# Editing an antibody against a RelE/ParE family toxin

The surface this antibody covers has a hydrophobic patch, bordered by acidic side chains on the target's helices and by lysines near its N-terminus. The target is a type II toxin-antitoxin system RelE/ParE family toxin from an Anaerolineales bacterium. All structures and binding effects here come from computation, not measurement.

Target sequence: MKAKILWLESALQDLEALSAKDIDLILRRVDLLSTFSFMGAPMLFDEWEGYRQLICGNQRVIYQVLEDGKIIEIAYIRHTCQHL

Starting Fv: VH: EVQLLESGGGLVQPGGSLRLSCAASGFTFRFAPMSWVRQAPGKGLEWVSAIGYKPSDTYYADSVKGRFTISRDNSKNTLYLQMNSLRDEDTAVYYCAKNSNPYRLSYSDDWGQGTLVTVSS VL: DIQMTQSPSSLSASVGDRVTITCQASQDIGYSLNWYQQRPGKAPKLLIFEADSLETGVPSRFSGSGSGTDFTFTISSLQPEDIATYYCQQSDNNPLTFGQGTKLEIK

Antibody residues are labelled VH or VL and numbered sequentially along each chain; residues without a chain label belong to the target. Each round edits the template, the best design so far, and is judged against it.

## Round 1: VH Tyr53Trp and VH Pro102Leu

VH Tyr53, in CDR-H2, lies against Ile23 and Leu27 and hydrogen-bonds to Asp24. VH Pro102, in CDR-H3, touches Trp7 and Leu27. Our model suggests that the pair enhances recognition of the target, and both edits enter the template.

The tryptophan gives up the hydrogen bond but reaches Ala20, the leucine keeps proline's partners, and VH Phe31 loses Leu12. Larger nonpolar side chains may cover the patch better, though neither edit can be credited separately.

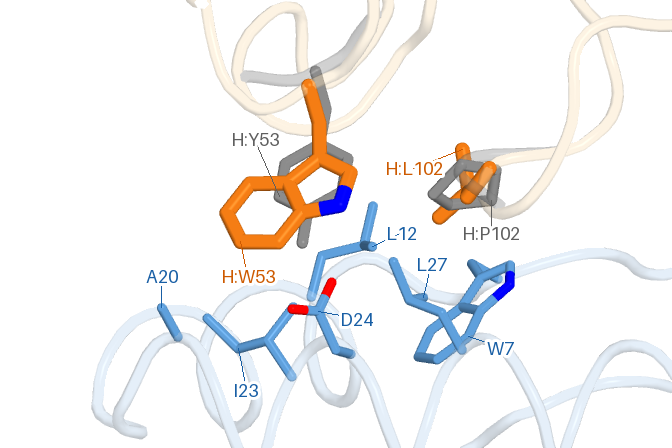
VH Tyr53Trp and VH Pro102Leu beside Trp7, Ala20, Ile23 and Leu27, with old side chains gray, new ones orange and target residues blue. Each close-up shows one of several predicted models, with close polar atoms joined by dashes; only those that persist from model to model count as bonds in the text.

## Round 2: VL Glu50Asp

VL Glu50, in CDR-L2, rests against Lys2 and forms a salt bridge with it. With the shorter acid, the complex is predicted to stay about as stable, and the template is unchanged.

Aspartate still touches Lys2, but the bridge goes, as does VL Asp52's contact with Met1. Neither seems to contribute much in this template.

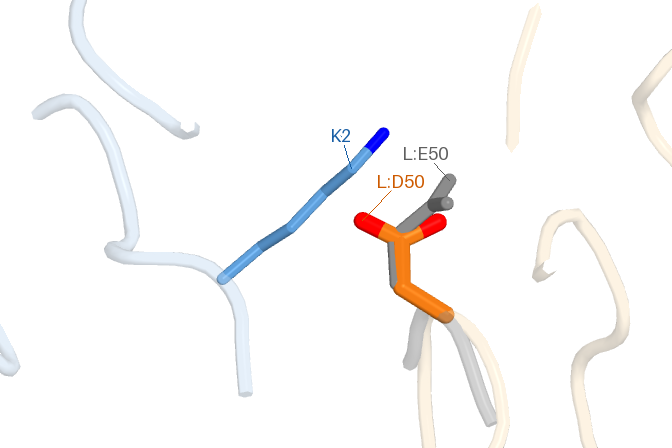
VL Glu50Asp beside Lys2.

## Round 3: VL Glu55Asp

VL Glu55, also in CDR-L2, forms a salt bridge with Lys4. Judged against the template, aspartate confers no clear change in predicted binding, so glutamate stays.

The bridge survives, probably because the flexible lysine can meet an acid of either length.

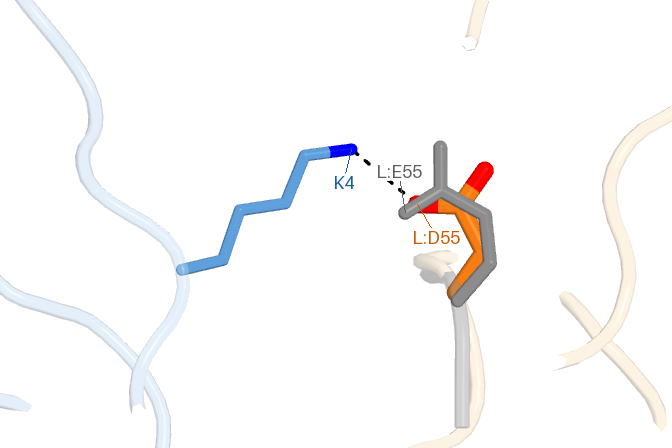
VL Glu55Asp beside Lys4.

## Round 4: VH Trp53Leu

VH Trp53 covers Ala20, Ile23 and Leu27. Carrying leucine instead, the binder is expected to bind far worse than the template, and the edit is dropped.

Leucine finds no stable contact. VH Phe31 shifts from Ile23 to Leu12, and VH Lys54 loses its salt bridge to Asp24, although VH Arg30 gains one to Glu16. Hydrophobicity alone appears insufficient without the reach of a broad ring.

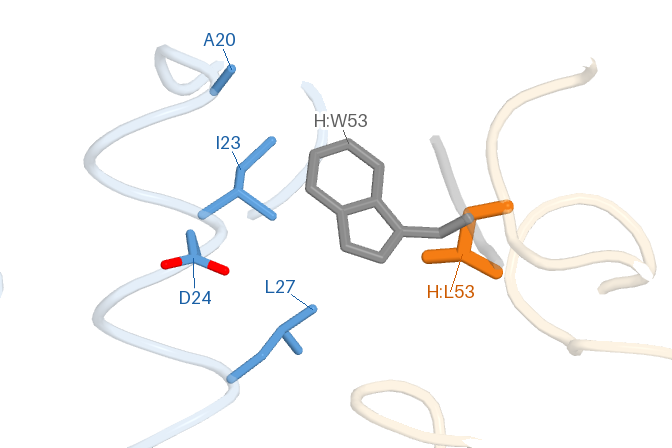
VH Trp53Leu beside Ala20, Ile23, Asp24 and Leu27.

## Round 5: VH Leu102Gln and VL Glu55Trp

VH Leu102 sits against Trp7 and Leu27, while VL Glu55 pairs with Lys4. The short version for these edits: likely much worse binding. Neither is kept.

The model cannot place this variant reliably, so its contacts are unknown. A polar amide on the hydrophobic patch could be costly, as could removing the lysine's acidic partner.

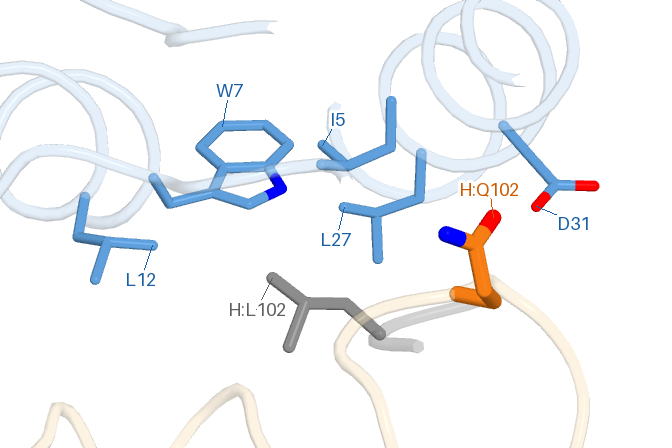
VH Leu102Gln near Trp7, Leu12 and Leu27, with the variant laid onto the earlier design's pose.

## Round 6: VH Trp53Phe

The tryptophan spanning Ala20, Ile23 and Leu27 becomes a smaller aromatic. For this variant, predicted affinity declines, and tryptophan stays.

Phenylalanine holds Ile23 and Leu27 but misses Ala20. Again VH Phe31 trades Ile23 for Leu12 and VH Arg30 pairs with Glu16. The penalty is milder than with leucine, suggesting that this site rewards aromatic surface area.

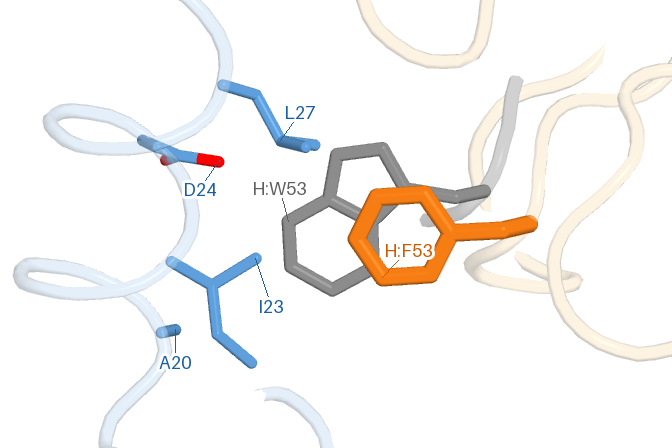
VH Trp53Phe beside Ala20, Ile23, Asp24 and Leu27.

## Round 7: VH Leu102Arg and VL Ser53Thr

VH Leu102 contacts Trp7 and Leu27; VL Ser53, in CDR-L2, began with a hydrogen bond to the Lys2 backbone. Our model suggests that the pair severely hinders recognition, and both edits are discarded.

No trustworthy binding arrangement emerges. Burying a charge against the hydrophobic patch is a plausible cause, but the threonine may also contribute.

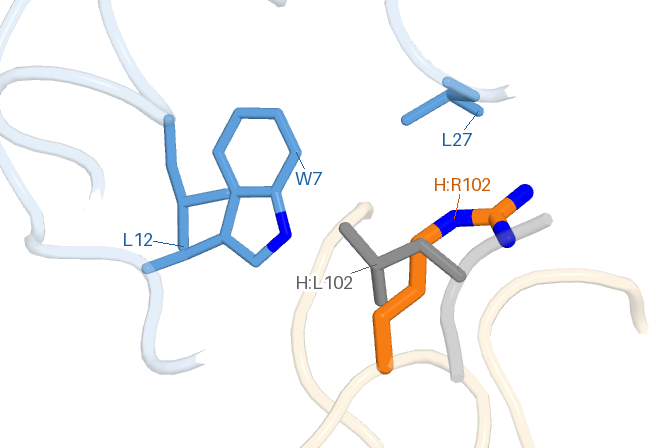
VH Leu102Arg beside Trp7, Leu12 and Leu27.

## Round 8: VL Ser91Asp

VL Ser91, in CDR-L3, has no lasting contact with the target. Owing to the aspartate, the modelled complex strengthens, and this variant becomes the template.

The new residue makes no steady contact either, so contacts do not explain the gain.

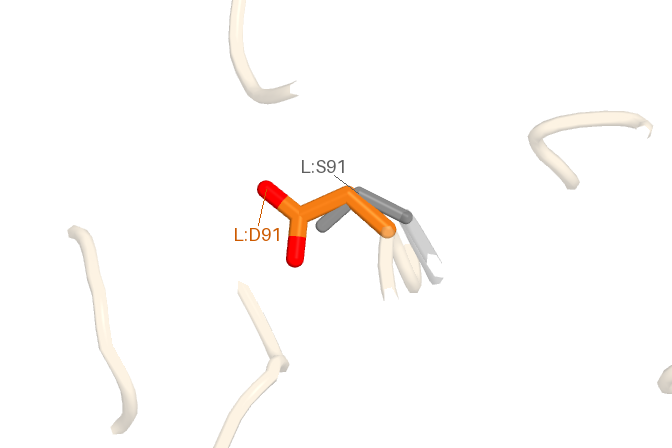
VL Ser91Asp, with no target residue close enough to be drawn.

## Round 9: VH Gly52Lys and VL Ser53Trp

VH Gly52, in CDR-H2, does not engage the target, and VL Ser53 now only grazes Met1 and Lys2. Judged against the template, the pair confers improved predicted binding, and both edits are carried forward.

The lysine forms no persistent contact, while the tryptophan spreads over Met1, Lys2, Ala3 and Lys70. An indole can pack against methionine and the hydrocarbon stems of lysines, which offers an explanation without excluding an indirect role for VH Lys52.

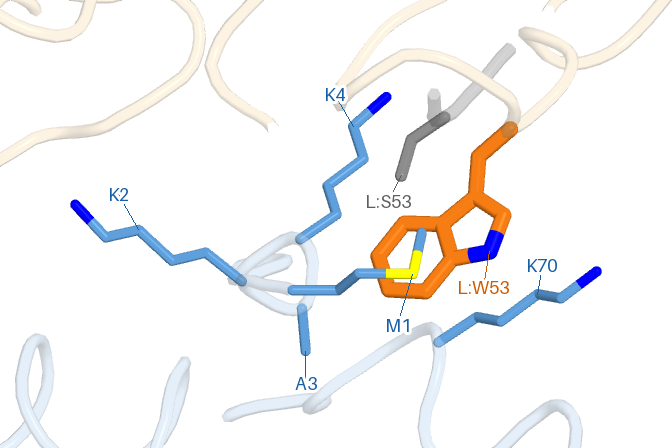
VL Ser53Trp beside Met1, Lys2, Ala3, Lys4 and Lys70.

## Round 10: VH Pro33Ile

VH Pro33, in CDR-H1, has no regular partner on the target. Carrying isoleucine, the binder is predicted to bind better than the template, which it replaces.

Isoleucine also lacks a partner, but VH Tyr107, in CDR-H3, now leans on Lys4. The benefit may come indirectly, through a resettling of the loops.

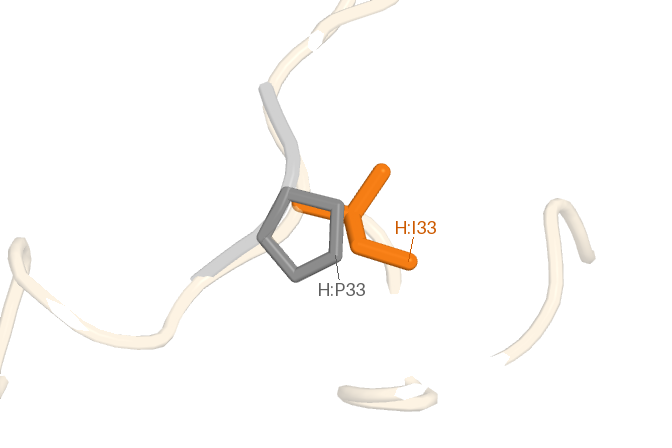
VH Pro33Ile, with no target residue near enough to show.

## Round 11: VH Lys52Gly and VL Trp53Asn

VH Lys52, which has no steady contact, reverts to glycine, and VL Trp53, lying over Met1, Lys2, Ala3 and Lys70, becomes asparagine. In short: likely worse binding. The template stands.

Asparagine merely brushes Met1 and Lys70. VL Phe49's packing on Lys70, VL Leu54's backbone hydrogen bond to it, and VH Tyr107's contact with Lys4 all disappear. The large ring may anchor this edge, but again both positions change together.

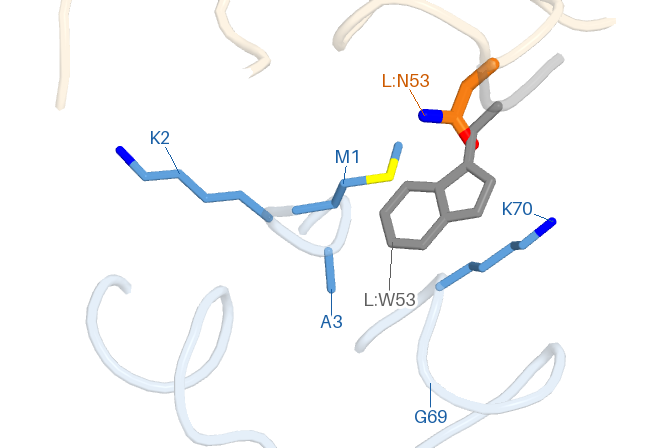
VL Trp53Asn beside Met1, Lys2, Ala3 and Lys70.

## Round 12: VL Asp52Glu

VL Asp52, in CDR-L2, only skims Met1. For the glutamate variant, computed affinity holds roughly steady, and the edit is not adopted.

The longer side chain settles against Met1, but VL Trp53 loses Lys2, so gain and loss may cancel.

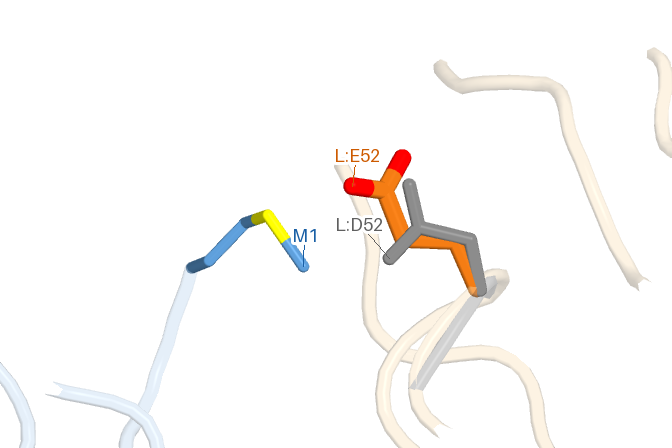
VL Asp52Glu beside Met1.

## Round 13: VL Glu50Asp

In the present template, VL Glu50 lies against Met1 and Lys2 and hydrogen-bonds to the Lys2 backbone. Our model suggests that shortening it hinders recognition, so glutamate remains.

Aspartate loses steady contact with the target. VH Asn101's hydrogen bond to Asp31 also goes, along with VH Tyr107's packing on Lys4 and VL Phe49's on Lys70. The same edit was neutral in round 2; the glutamate's length apparently matters now that it reaches the backbone.

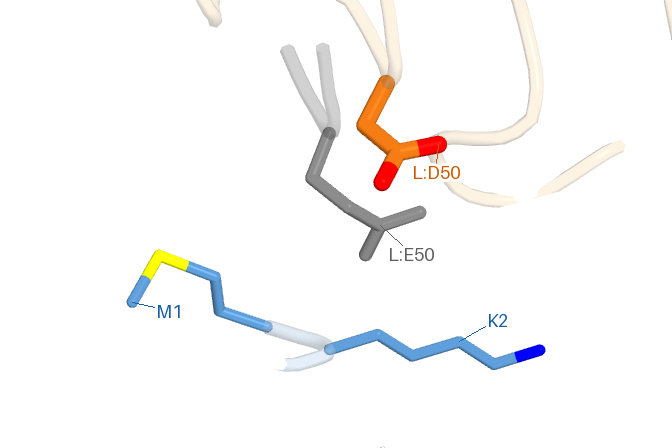
VL Glu50Asp beside Met1 and Lys2.

## Round 14: VH Arg30Phe and VL Tyr31Phe

VH Arg30, in CDR-H1, rests on Glu16, and VL Tyr31, in CDR-L1, on Met1. With both changed, the complex is expected to remain about as strong, and neither edit is taken up.

VH Phe30 makes no stable contact, while VL Phe31 keeps Met1. The arginine contact and the tyrosine hydroxyl both look dispensable, unless their effects offset each other.

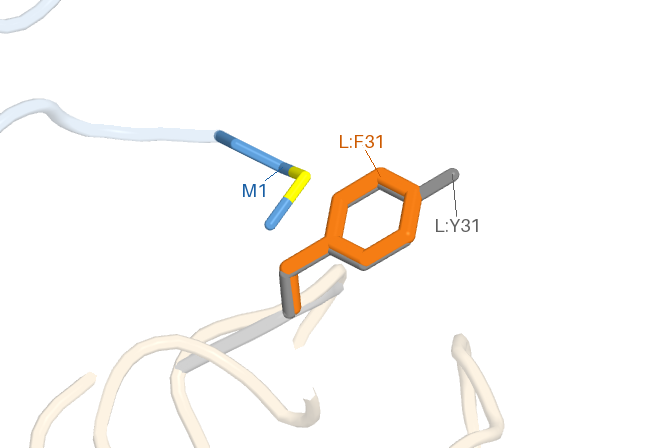
VL Tyr31Phe beside Met1.

## Round 15: VH Phe31Thr

VH Phe31, in CDR-H1, nestles against Leu15, Glu16 and Ile23. Judged against the template, threonine confers greatly diminished predicted binding and is rejected.

It retains only Leu15, and VH Tyr107 loses Lys4. A small polar side chain probably cannot fill the space that the ring occupies between these helical residues.

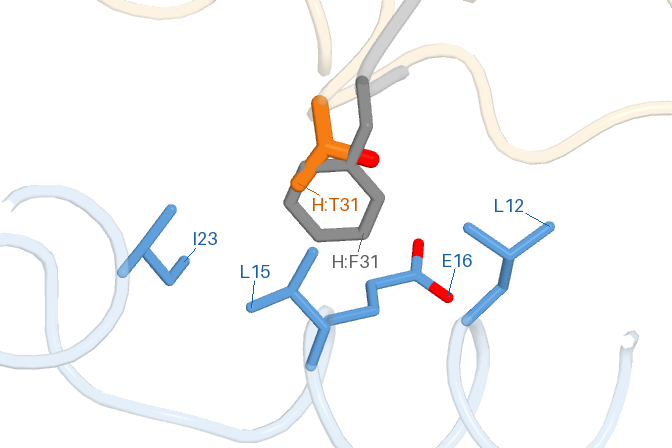
VH Phe31Thr beside Leu12, Leu15, Glu16 and Ile23.

## Round 16: VL Ser32Asp

VL Ser32, in CDR-L1, makes only glancing contact with Lys2. Carrying aspartate, the binder is predicted to bind much like the template, so serine stays.

A salt bridge to Lys2 does form. Such pairs often add little at a protein surface, because both charges must shed water to meet.

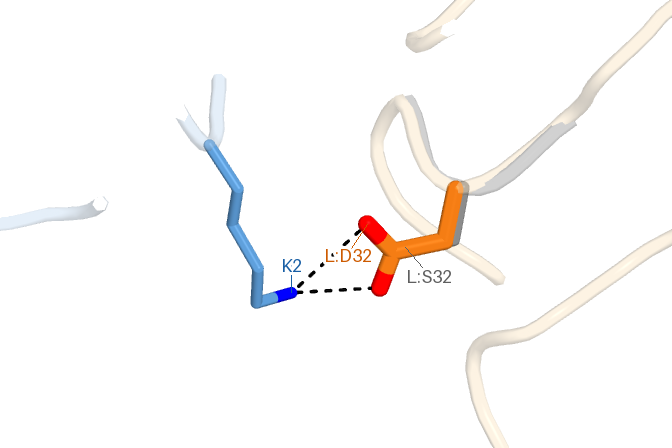
VL Ser32Asp beside Lys2.

## Round 17: VH Leu102Met

VH Leu102 still sits on Trp7 and Leu27. The short version for methionine: likely no real change. Leucine is retained.

Methionine keeps both partners and reaches Leu12, while VH Thr28 loses its contact with Leu12 and its hydrogen bond to Glu9. The site seems to accept either nonpolar side chain, with the extra reach offset nearby.

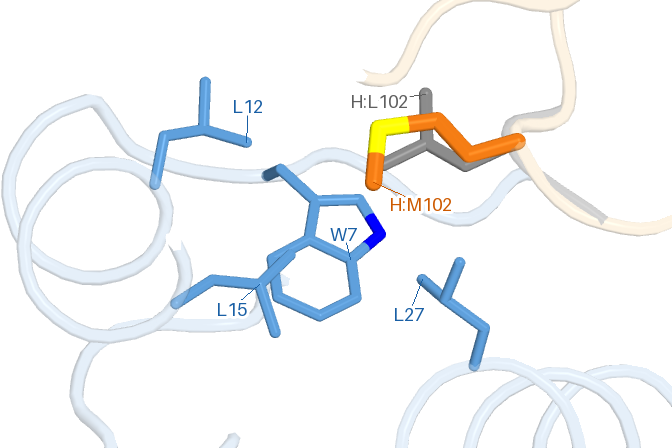
VH Leu102Met beside Trp7, Leu12, Leu15 and Leu27.

## Round 18: VH Thr28Leu and VH Arg104Tyr

VH Thr28, in CDR-H1, hydrogen-bonds to Glu9 and touches Leu12. VH Arg104, in CDR-H3, packs against Asp31 and forms a salt bridge with it, but lies near the like-charged Lys2. For this variant, predicted affinity declines, and the template is unchanged.

The new residues keep the packing on Leu12 and Asp31 but lose both polar links. Those losses, in unknown proportion, seem to outweigh any relief of charge repulsion.

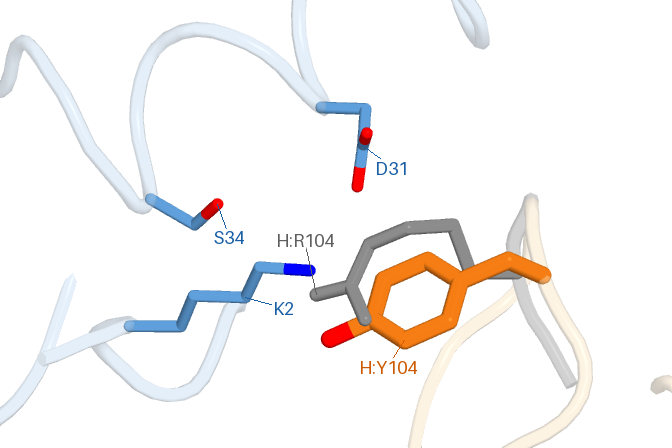
VH Arg104Tyr beside Lys2, Asp31 and Ser34.

## The resulting design

The best design is the template from round 10, carrying VH Pro33Ile, VH Gly52Lys, VH Tyr53Trp, VH Pro102Leu, VL Ser53Trp and VL Ser91Asp. It is predicted to bind far better than the starting antibody, with a confidently modelled interface.

Final Fv: VH: EVQLLESGGGLVQPGGSLRLSCAASGFTFRFAIMSWVRQAPGKGLEWVSAIKWKPSDTYYADSVKGRFTISRDNSKNTLYLQMNSLRDEDTAVYYCAKNSNLYRLSYSDDWGQGTLVTVSS VL: DIQMTQSPSSLSASVGDRVTITCQASQDIGYSLNWYQQRPGKAPKLLIFEADWLETGVPSRFSGSGSGTDFTFTISSLQPEDIATYYCQQDDNNPLTFGQGTKLEIK

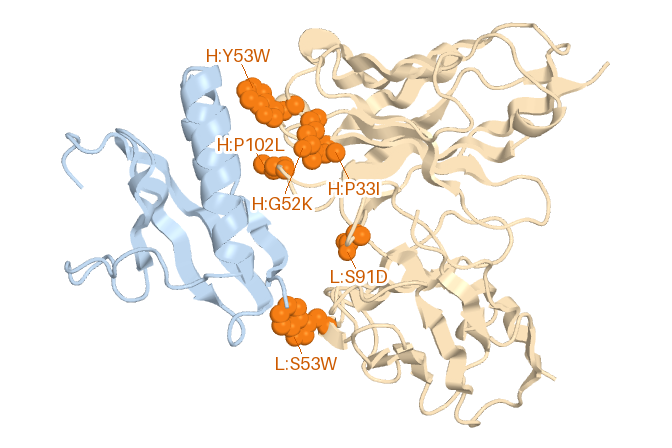
The whole final complex, with the target pale blue, the binder pale orange and side chains that differ from the start as orange spheres.

## What this target wants from a binder

The predictions favor large aromatics on the helical face: VH Phe31 against Leu15, Glu16 and Ile23, and VH Trp53 across Ala20, Ile23, Asp24 and Leu27. Beside them, VH position 102 suits leucine or methionine against Trp7 and Leu27. Near the N-terminus, they favor VL Glu50 reaching the Lys2 backbone, and VL Trp53 over Met1 and Lys70, tested only alongside VH Lys52. VH Ile33 and VL Asp91 are favored despite having no steady target contact.

Polar links line the border: VH Thr28 to Glu9, VH Lys54 to Asp24, VH Asn101 and VH Arg104 to Asp31, and an acid at VL position 55 to Lys4. Their separate contributions are unresolved, and an added salt bridge to Lys2 brings no predicted gain.

The predictions argue against shrinking the anchoring aromatics, shortening VL Glu50 in the final setting, or replacing VH Thr28 and VH Arg104 together. Polar or charged residues at VH position 102 also look risky, although the evidence comes only from paired edits.